# Changing a nanobody against pyrimidine/purine nucleoside phosphorylase

The target, pyrimidine/purine nucleoside phosphorylase: MSQFENVTIIKKANVYYDGKVTSRSILFQDGSKKTLGILMPGQYDFGTDEKEIMEILDGELLVKLPGQEVWSEIKGGQSFEVPAKSRFQMDVKKISDYCCSYIQNS

The starting nanobody: QVQLVESGGGVVQPGRSLRLSCAASGSNFLINEMGWYRQAPGKQRELVASIPHEFRIENYADSVKGRFTISRDNSKNTMYLQMNSLKPEDTAVYYCYATAYVIDSSGLVEEYNYWGQGTQVTVSS

In silico complex, binder last:
Amino acid sequence: MSQFENVTIIKKANVYYDGKVTSRSILFQDGSKKTLGILMPGQYDFGTDEKEIMEILDGELLVKLPGQEVWSEIKGGQSFEVPAKSRFQMDVKKISDYCCSYIQNS
Amino acid sequence: QVQLVESGGGVVQPGRSLRLSCAASGSNFLINEMGWYRQAPGKQRELVASIPHEFRIENYADSVKGRFTISRDNSKNTMYLQMNSLKPEDTAVYYCYATAYVIDSSGLVEEYNYWGQGTQVTVSS
């Protein structure tokens, strides 16, 4: 979807790696959270607690998912899932605009 | 309101390990960032490690990098600090720290800072 309705936007930004990764938290009425953010070009190693769905709205990156030996190319308009309690790596080639959704098990 | 309760402190010999735990409890809250601070006698409280919710991007003080590992389990609102290769210089009171979004009855969301009571870690030389 290209828009969110009836959400709470937390004004204070999340800022990591001296600004190379930034986002804002979006709280939904059902108690769920998403983040909307920007990844600057670079290499990242991220962890998950909950399962995550990464939607790349615009940009270009390579992702190495848990249990895979190869990197997959992801461009704007594509998504990928990361299992709960795992780690994944990204090699961001172009500034990438993302939405991250946090999915509880069950 | 949110309460933070630490556990796992104790007395150990240099080179040994300890694991600290911090559990958050309360109502109508969502934990955002969690972390550990420590305060040795006569020193200022200093950050040891922190971990935000997003991407579990861990931050560590230079003095503990490679020896300490922070983690969190959001389903239990609990955070852990694995402290390996402990040194006498790690002797301090360790405080759990968290920020949380608290939602009131009108739907207003505010972010608050919370601290635990502290747990003593002593590394005897």

The site lies mostly on the target's beta strands. It has a hydrophobic patch (F46, M54, F88, Y98), a polar stretch (S23, K33, T35), the tyrosines Y16 and Y17, and a segment from G47 to E50 that offers backbone hydrogen bonds and acidic side chains. The nanobody starts out meeting these mainly through CDR2 residues 52 to 57, while its CDR3 reaches target T8 and I10.

Every structure and every shift in binding described here is a computational prediction, with no measurement to confirm it. Numbering is sequential along each chain and follows no antibody scheme. All changes are in the binder, and each mutant is compared with the baseline, the best design so far.

1. F55V+R56K+V109L makes predicted binding much weaker. In the baseline, binder F55 sits against the hydrophobic patch, R56 lies along target G47 to D49, and V109 touches target T8. The mutant cannot be placed reliably. Valine may be too small to replace the ring, but the changes are not tested separately.

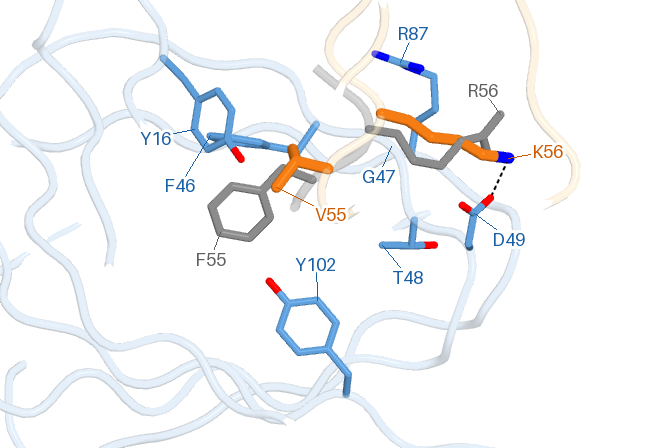
F55V+R56K near target F46, G47, T48 and D49, with old side chains in gray, new ones in orange and target residues in blue. Dashes in these pictures mark polar contacts in a single prediction; only those that persist from model to model count as bonds in the text.

2. With E54D+V109Y, predicted affinity falls sharply. Binder E54 normally hydrogen-bonds to target S23, T35 and Y98. Aspartate keeps the charge with less reach, while tyrosine adds bulk beside target T8. No dependable complex emerges to show which matters.

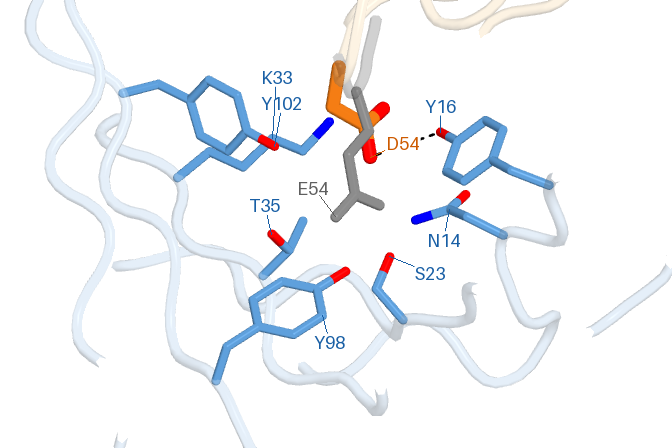
E54D among target S23, K33, T35 and Y98.

3. H53Y+E54V is predicted to be damaging. Binder H53 hydrogen-bonds to target K33 and E50 in the baseline, and valine cannot make the side-chain bonds of binder E54. Disrupted polar pairing is a plausible cause, though the mutant's position on the target is uncertain.

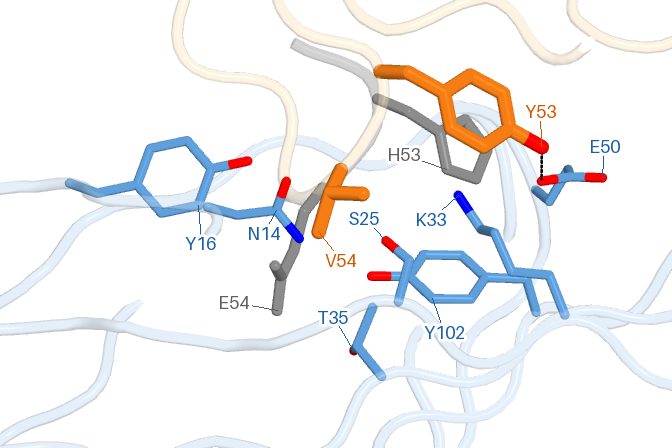
H53Y+E54V with target K33, T35, E50 and Y102.

4. P52E+R56L is predicted to be advantageous and becomes the baseline. Binder E52 keeps proline's contact with target Y16 and adds a hydrogen bond to it. Leucine still lies along target G47, T48 and D49, suggesting that a nonpolar side chain suffices there. The gain comes despite losing arginine's bond to the target T48 backbone and a salt bridge between binder E58 and target R87.

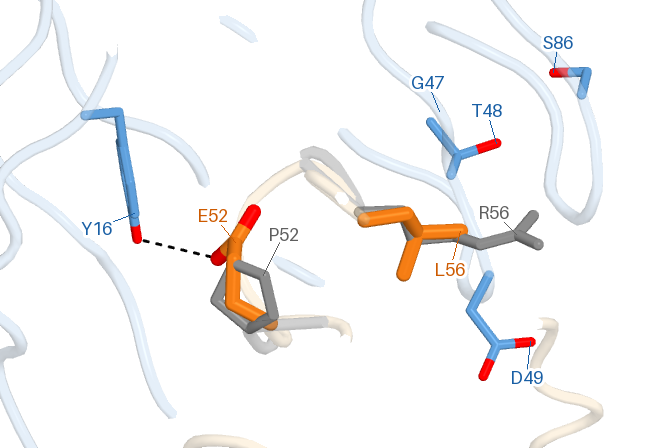
P52E+R56L beside target Y16, G47, T48 and D49.

5. Predicted binding is greatly reduced by F55M+I57V. Methionine keeps the backbone bond to target G47 and touches target Y16 and F46, but leaves M54, F88 and Y98 of the patch. Valine retains isoleucine's partners, target Y16, Y17 and F46. The missing ring is therefore the likelier cause, although polar contacts at binder H53 and E54 also shift.

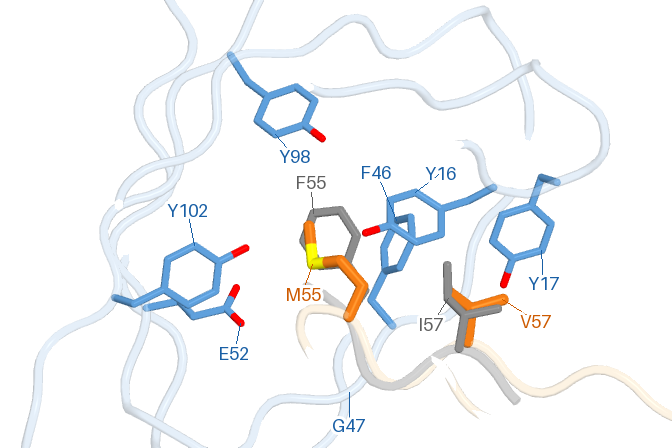
F55M+I57V with target Y16, Y17, F46 and Y98.

6. E54D+L56N leaves predicted binding about unchanged, so the baseline stays. Aspartate trades bonds to target Y16, S23, T35 and Y98 for a hydrogen bond to target N14 and a salt bridge with target K33. Asparagine covers less surface than leucine but bonds to the target T48 backbone. The new polar contacts may offset those lost.

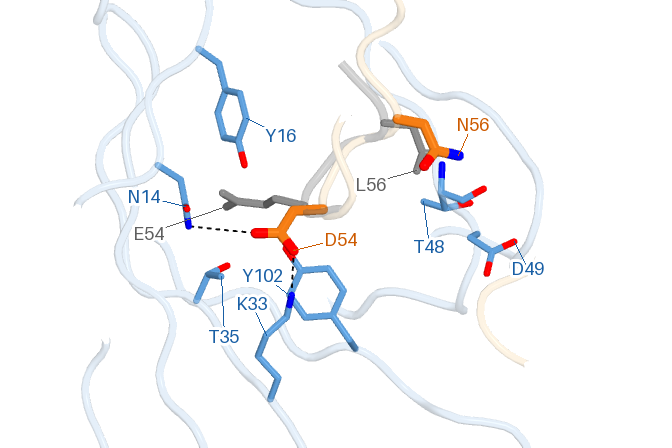
E54D+L56N near target N14, K33, T35 and T48.

7. F55Q+G107R is predicted to be severely damaging. Glutamine offers a polar amide where the target presents its hydrophobic patch, and arginine replaces a glycine that only grazes target T8. Either could hurt, and the modelled complex is too uncertain to tell them apart.

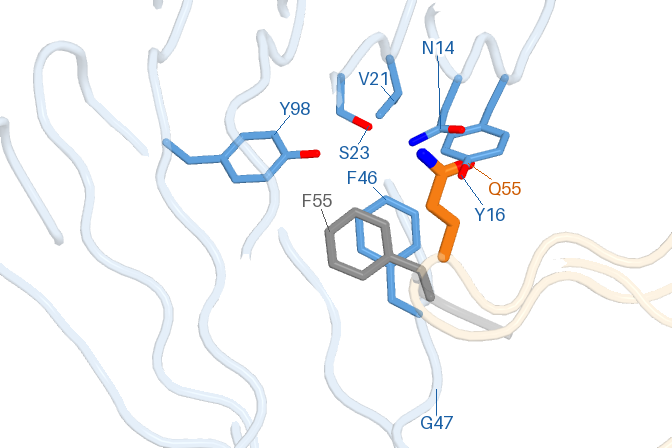
F55Q overlaid on the baseline's pose, with target Y16, F46, G47 and Y98.

8. With E52A+Y112L, predicted affinity rises, and both changes carry forward. Alanine still rests on target Y16 without glutamate's hydrogen bond, and binder position 112 makes no lasting contact before or after. The benefit may be indirect: binder N32, H53 and Y101 gain hydrogen bonds to target N14, E50 and S25 respectively, while binder E54 loses those to target Y16 and Y102.

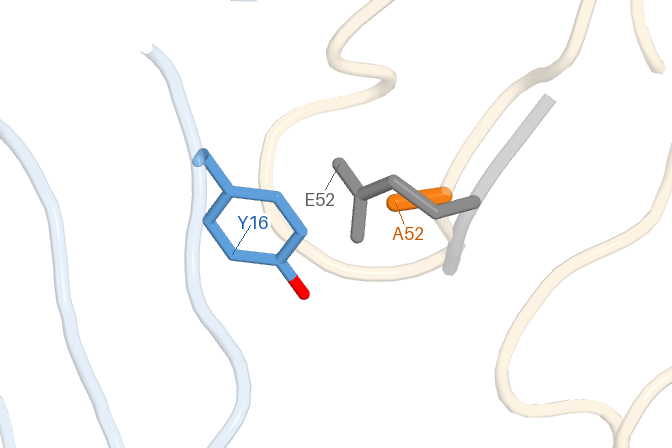
E52A next to target Y16.

9. A52S+I57R+V109P weakens predicted binding. Serine hardly reaches target Y16, and proline keeps target T8 and L27 but loses I10. Arginine retains isoleucine's aromatic partners and bonds to target Y17 and the D45 backbone, yet brings its positive charge near target R87. Repulsion and looser packing may outweigh the added bonds.

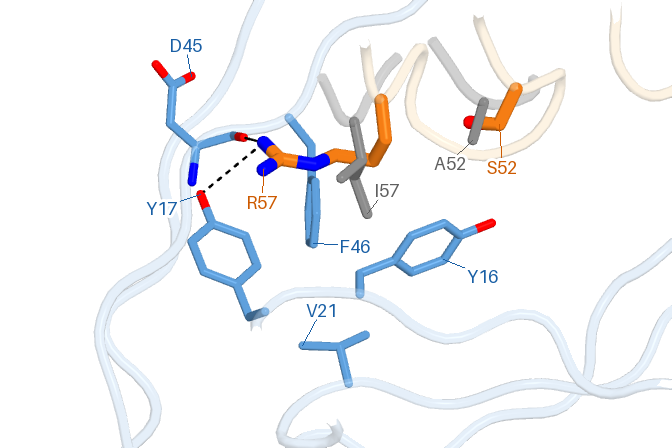
A52S+I57R with target Y16, Y17, D45 and F46.

10. Predicted affinity falls with L56F+V109Q. Phenylalanine covers the same segment as leucine, target G47 to D49, whereas glutamine gives up valine's contacts with target T8, I10 and L27. That points to a preference for a nonpolar residue at binder position 109, without clearing L56F.

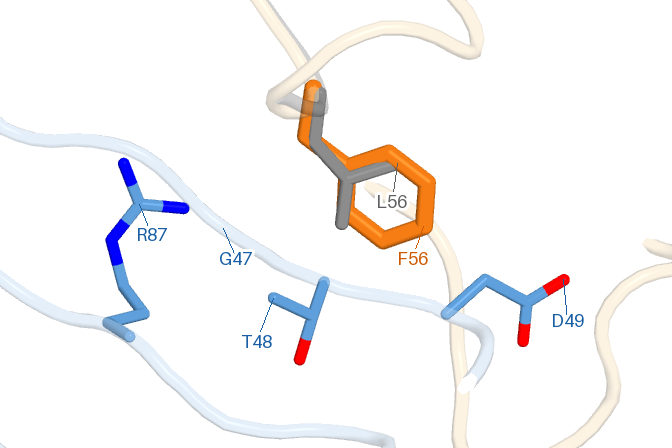
L56F alongside target G47, T48, D49 and R87.

11. T99I+E110D is predicted to be tolerated, with no clear gain, and is not kept. Neither CDR3 position engages the target consistently in either form, which fits the neutral result.

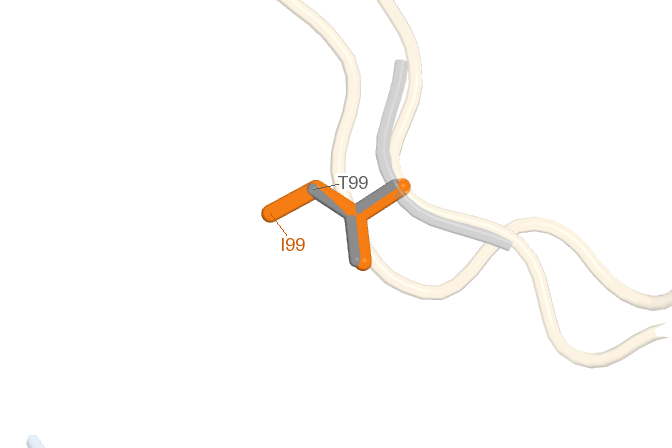
T99I, with no target residue close enough to draw.

12. H53L+L56S reduces predicted binding. Leucine at binder position 53 touches target K33, but loses histidine's hydrogen bonds to target K33 and E50 and its contact with target Y102. Serine reaches only target G47, no longer T48 or D49. Both losses could contribute.

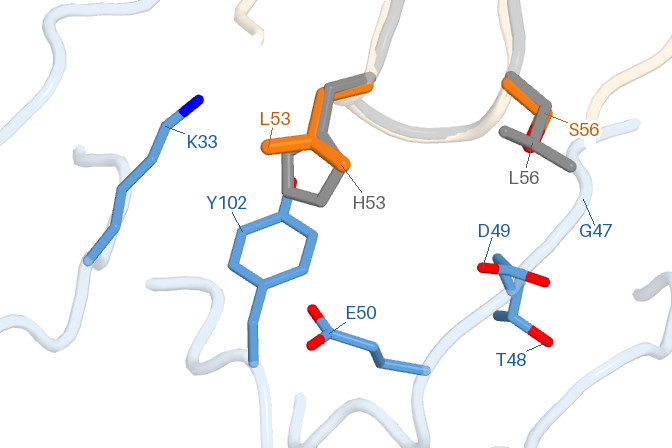
H53L+L56S with target K33, G47, E50 and Y102.

13. For L30R+F55Y, predicted binding is much weaker. Arginine gains a bond to the target G31 backbone, and tyrosine keeps phenylalanine's partners while also meeting target E52. Binder V109 loses target L27, but the contacts do not explain so large a drop. One possibility is that the added hydroxyl is costly to bury in the patch.

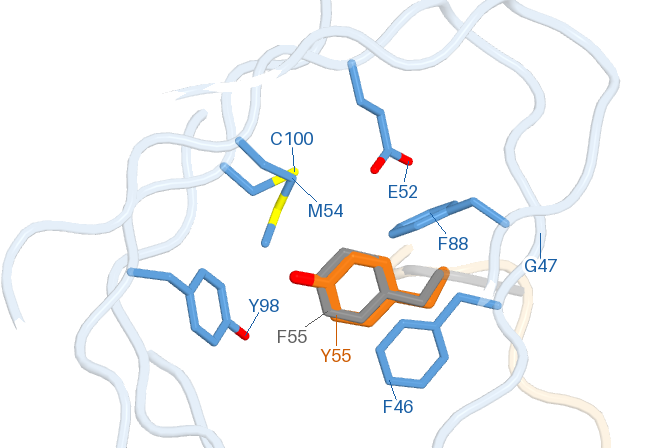
F55Y among target F46, E52, M54, F88 and Y98.

14. L30T+E54Y sends predicted affinity down steeply. Binder position 30 stays peripheral. The tyrosine bonds to target S25 in place of glutamate's S23, T35 and Y98, while binder N32 and H53 lose their bonds to target N14 and E50. A bulky ring seems to unsettle this polar region, and a new salt bridge from binder E111 to target K12 does not make up for it.

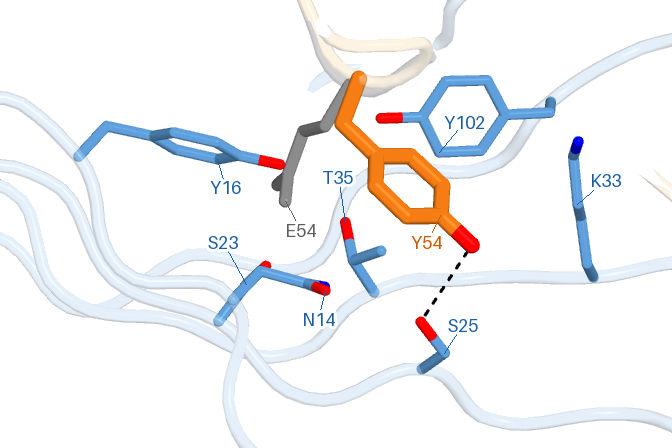
E54Y near target N14, S23, S25, K33 and T35.

15. N32F+E54Q is predicted to be damaging. Phenylalanine loses asparagine's bond to target N14 and finds no stable partner. Glutamine, similar in size to glutamate but uncharged, holds target S23 and Y98 and loses T35. Binder Y101 also slips off target S25 and L27, so the cost may be spread over several places.

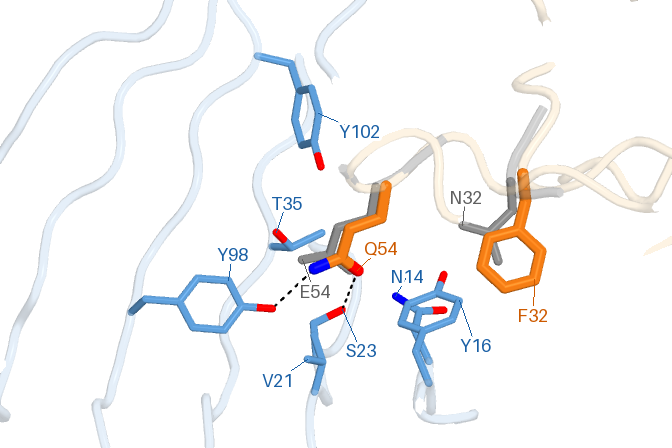
N32F+E54Q with target N14, S23, T35 and Y98.

16. Predicted binding is essentially unchanged by T99I+A100V+E110D, and the baseline stands. Like the other two positions, binder residue 100 has no persistent contact with the target, so a slightly larger side chain there appears to matter little.

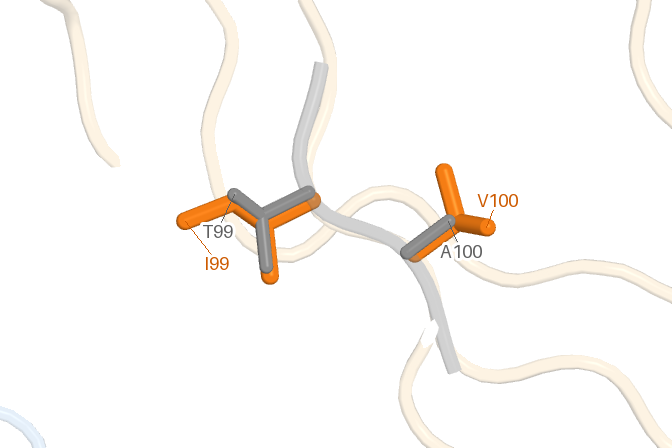
T99I+A100V, with no target residue within drawing range.

17. E54Y+I57W greatly reduces predicted binding. Large rings replace both the glutamate that bonds to target S23, T35 and Y98 and the isoleucine that nestles against target Y16, Y17 and F46. Crowding is a reasonable guess, but there is no trustworthy placement to check it against.

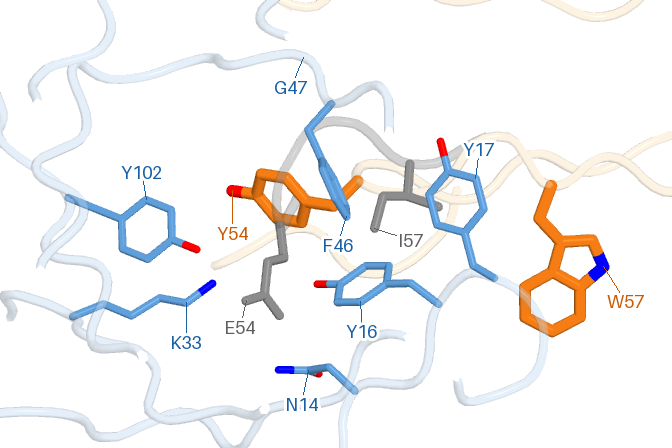
E54Y+I57W beside target Y16, Y17, K33 and F46.

18. With L30P+E54Q+Y101L, predicted binding is weaker. Glutamine again lets go of target T35. Leucine keeps tyrosine's contacts with target I10 and L27 but has no hydroxyl to bond to target S25. Proline makes no lasting contact, and binder N32 loses its bond to target N14. Together these suggest a thinner polar network.

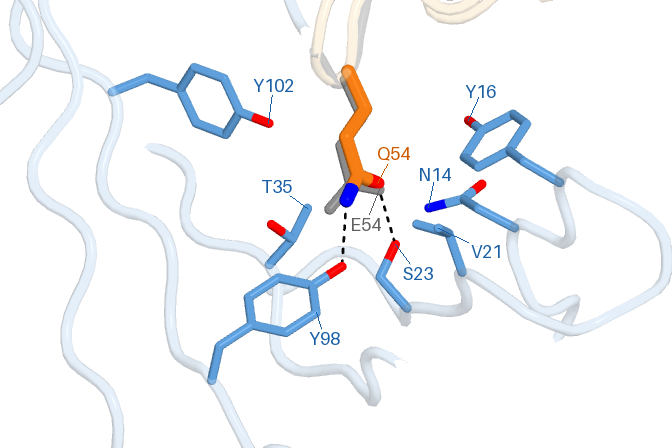
E54Q among target Y16, S23, T35 and Y98.

19. E58T+E110D+E111V improves predicted binding and is kept. Binder position 58 loses a faint contact with target Y17, position 110 stays out of contact, and position 111 goes from brushing target K12 to brushing target I10. The mutant carries less negative charge, but these marginal contacts do not explain the gain.

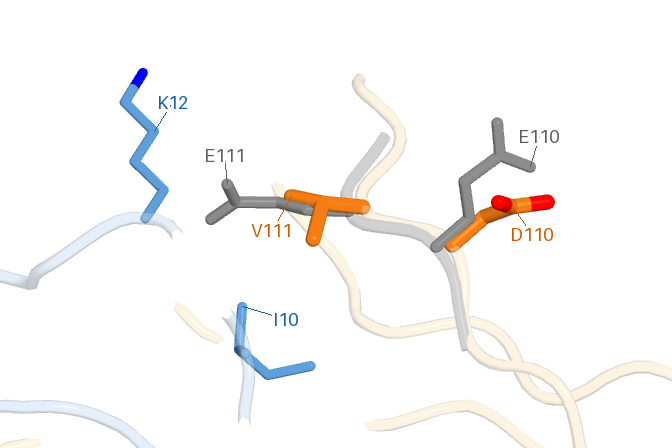
E110D+E111V with target I10 and K12.

The best design is mutant 19, which differs from the start by P52A+R56L+E58T+E110D+E111V+Y112L. Its predicted binding is much stronger than the starting nanobody's, and its interface is modelled with confidence.

Its sequence: QVQLVESGGGVVQPGRSLRLSCAASGSNFLINEMGWYRQAPGKQRELVASIAHEFLITNYADSVKGRFTISRDNSKNTMYLQMNSLKPEDTAVYYCYATAYVIDSSGLVDVLNYWGQGTQVTVSS

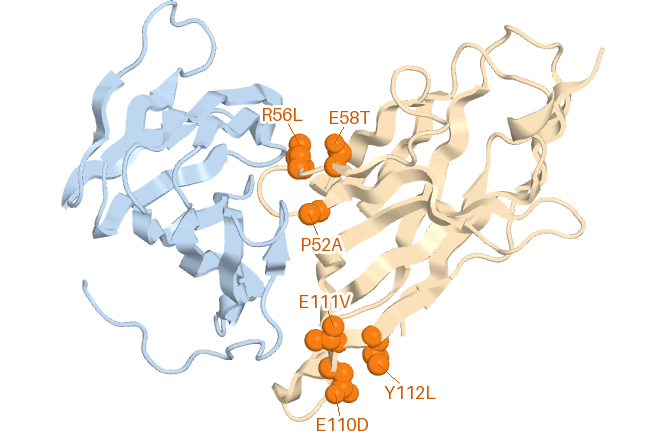
The whole final complex, with the target in pale blue, the binder in pale orange and side chains that differ from the start as orange spheres.

For this target, the predictions favor an interface built around CDR2, although every mutant combines changes and preferences at single positions remain inferences. The clearest is phenylalanine at binder position 55, with its ring on target F46, M54, F88 and Y98 and its backbone bonded to target G47. Every mutant that replaces it, whether with valine, methionine, glutamine or tyrosine, is predicted to bind much more weakly.

Beside that anchor, the predictions favor polar side chains: binder H53 for target K33 and E50, and binder E54 for target S23, T35 and Y98. Aspartate at 54 is tolerated in one combination, where it finds other partners, while mutants with valine, glutamine or tyrosine there all lose predicted affinity. Nonpolar residues complete the loop, with a small alanine at 52 on target Y16, leucine at 56 along target G47 to D49, and isoleucine at 57 among the target's aromatic rings.

Outside CDR2, the favored design keeps binder N32 bonded to target N14, binder Y101 bonded to target S25, and binder V109 against target T8, I10 and L27. Framework residues D73 and N74 also meet the target but are untested. The predictions argue against large rings at binder positions 54 and 57, arginine at 57 near target R87, and stripping the hydrogen-bonding groups from 32, 53 or 101. The predicted gains come from changes at 52, 56 and the edge of the interface, with binder H53, E54, F55 and I57 left in place.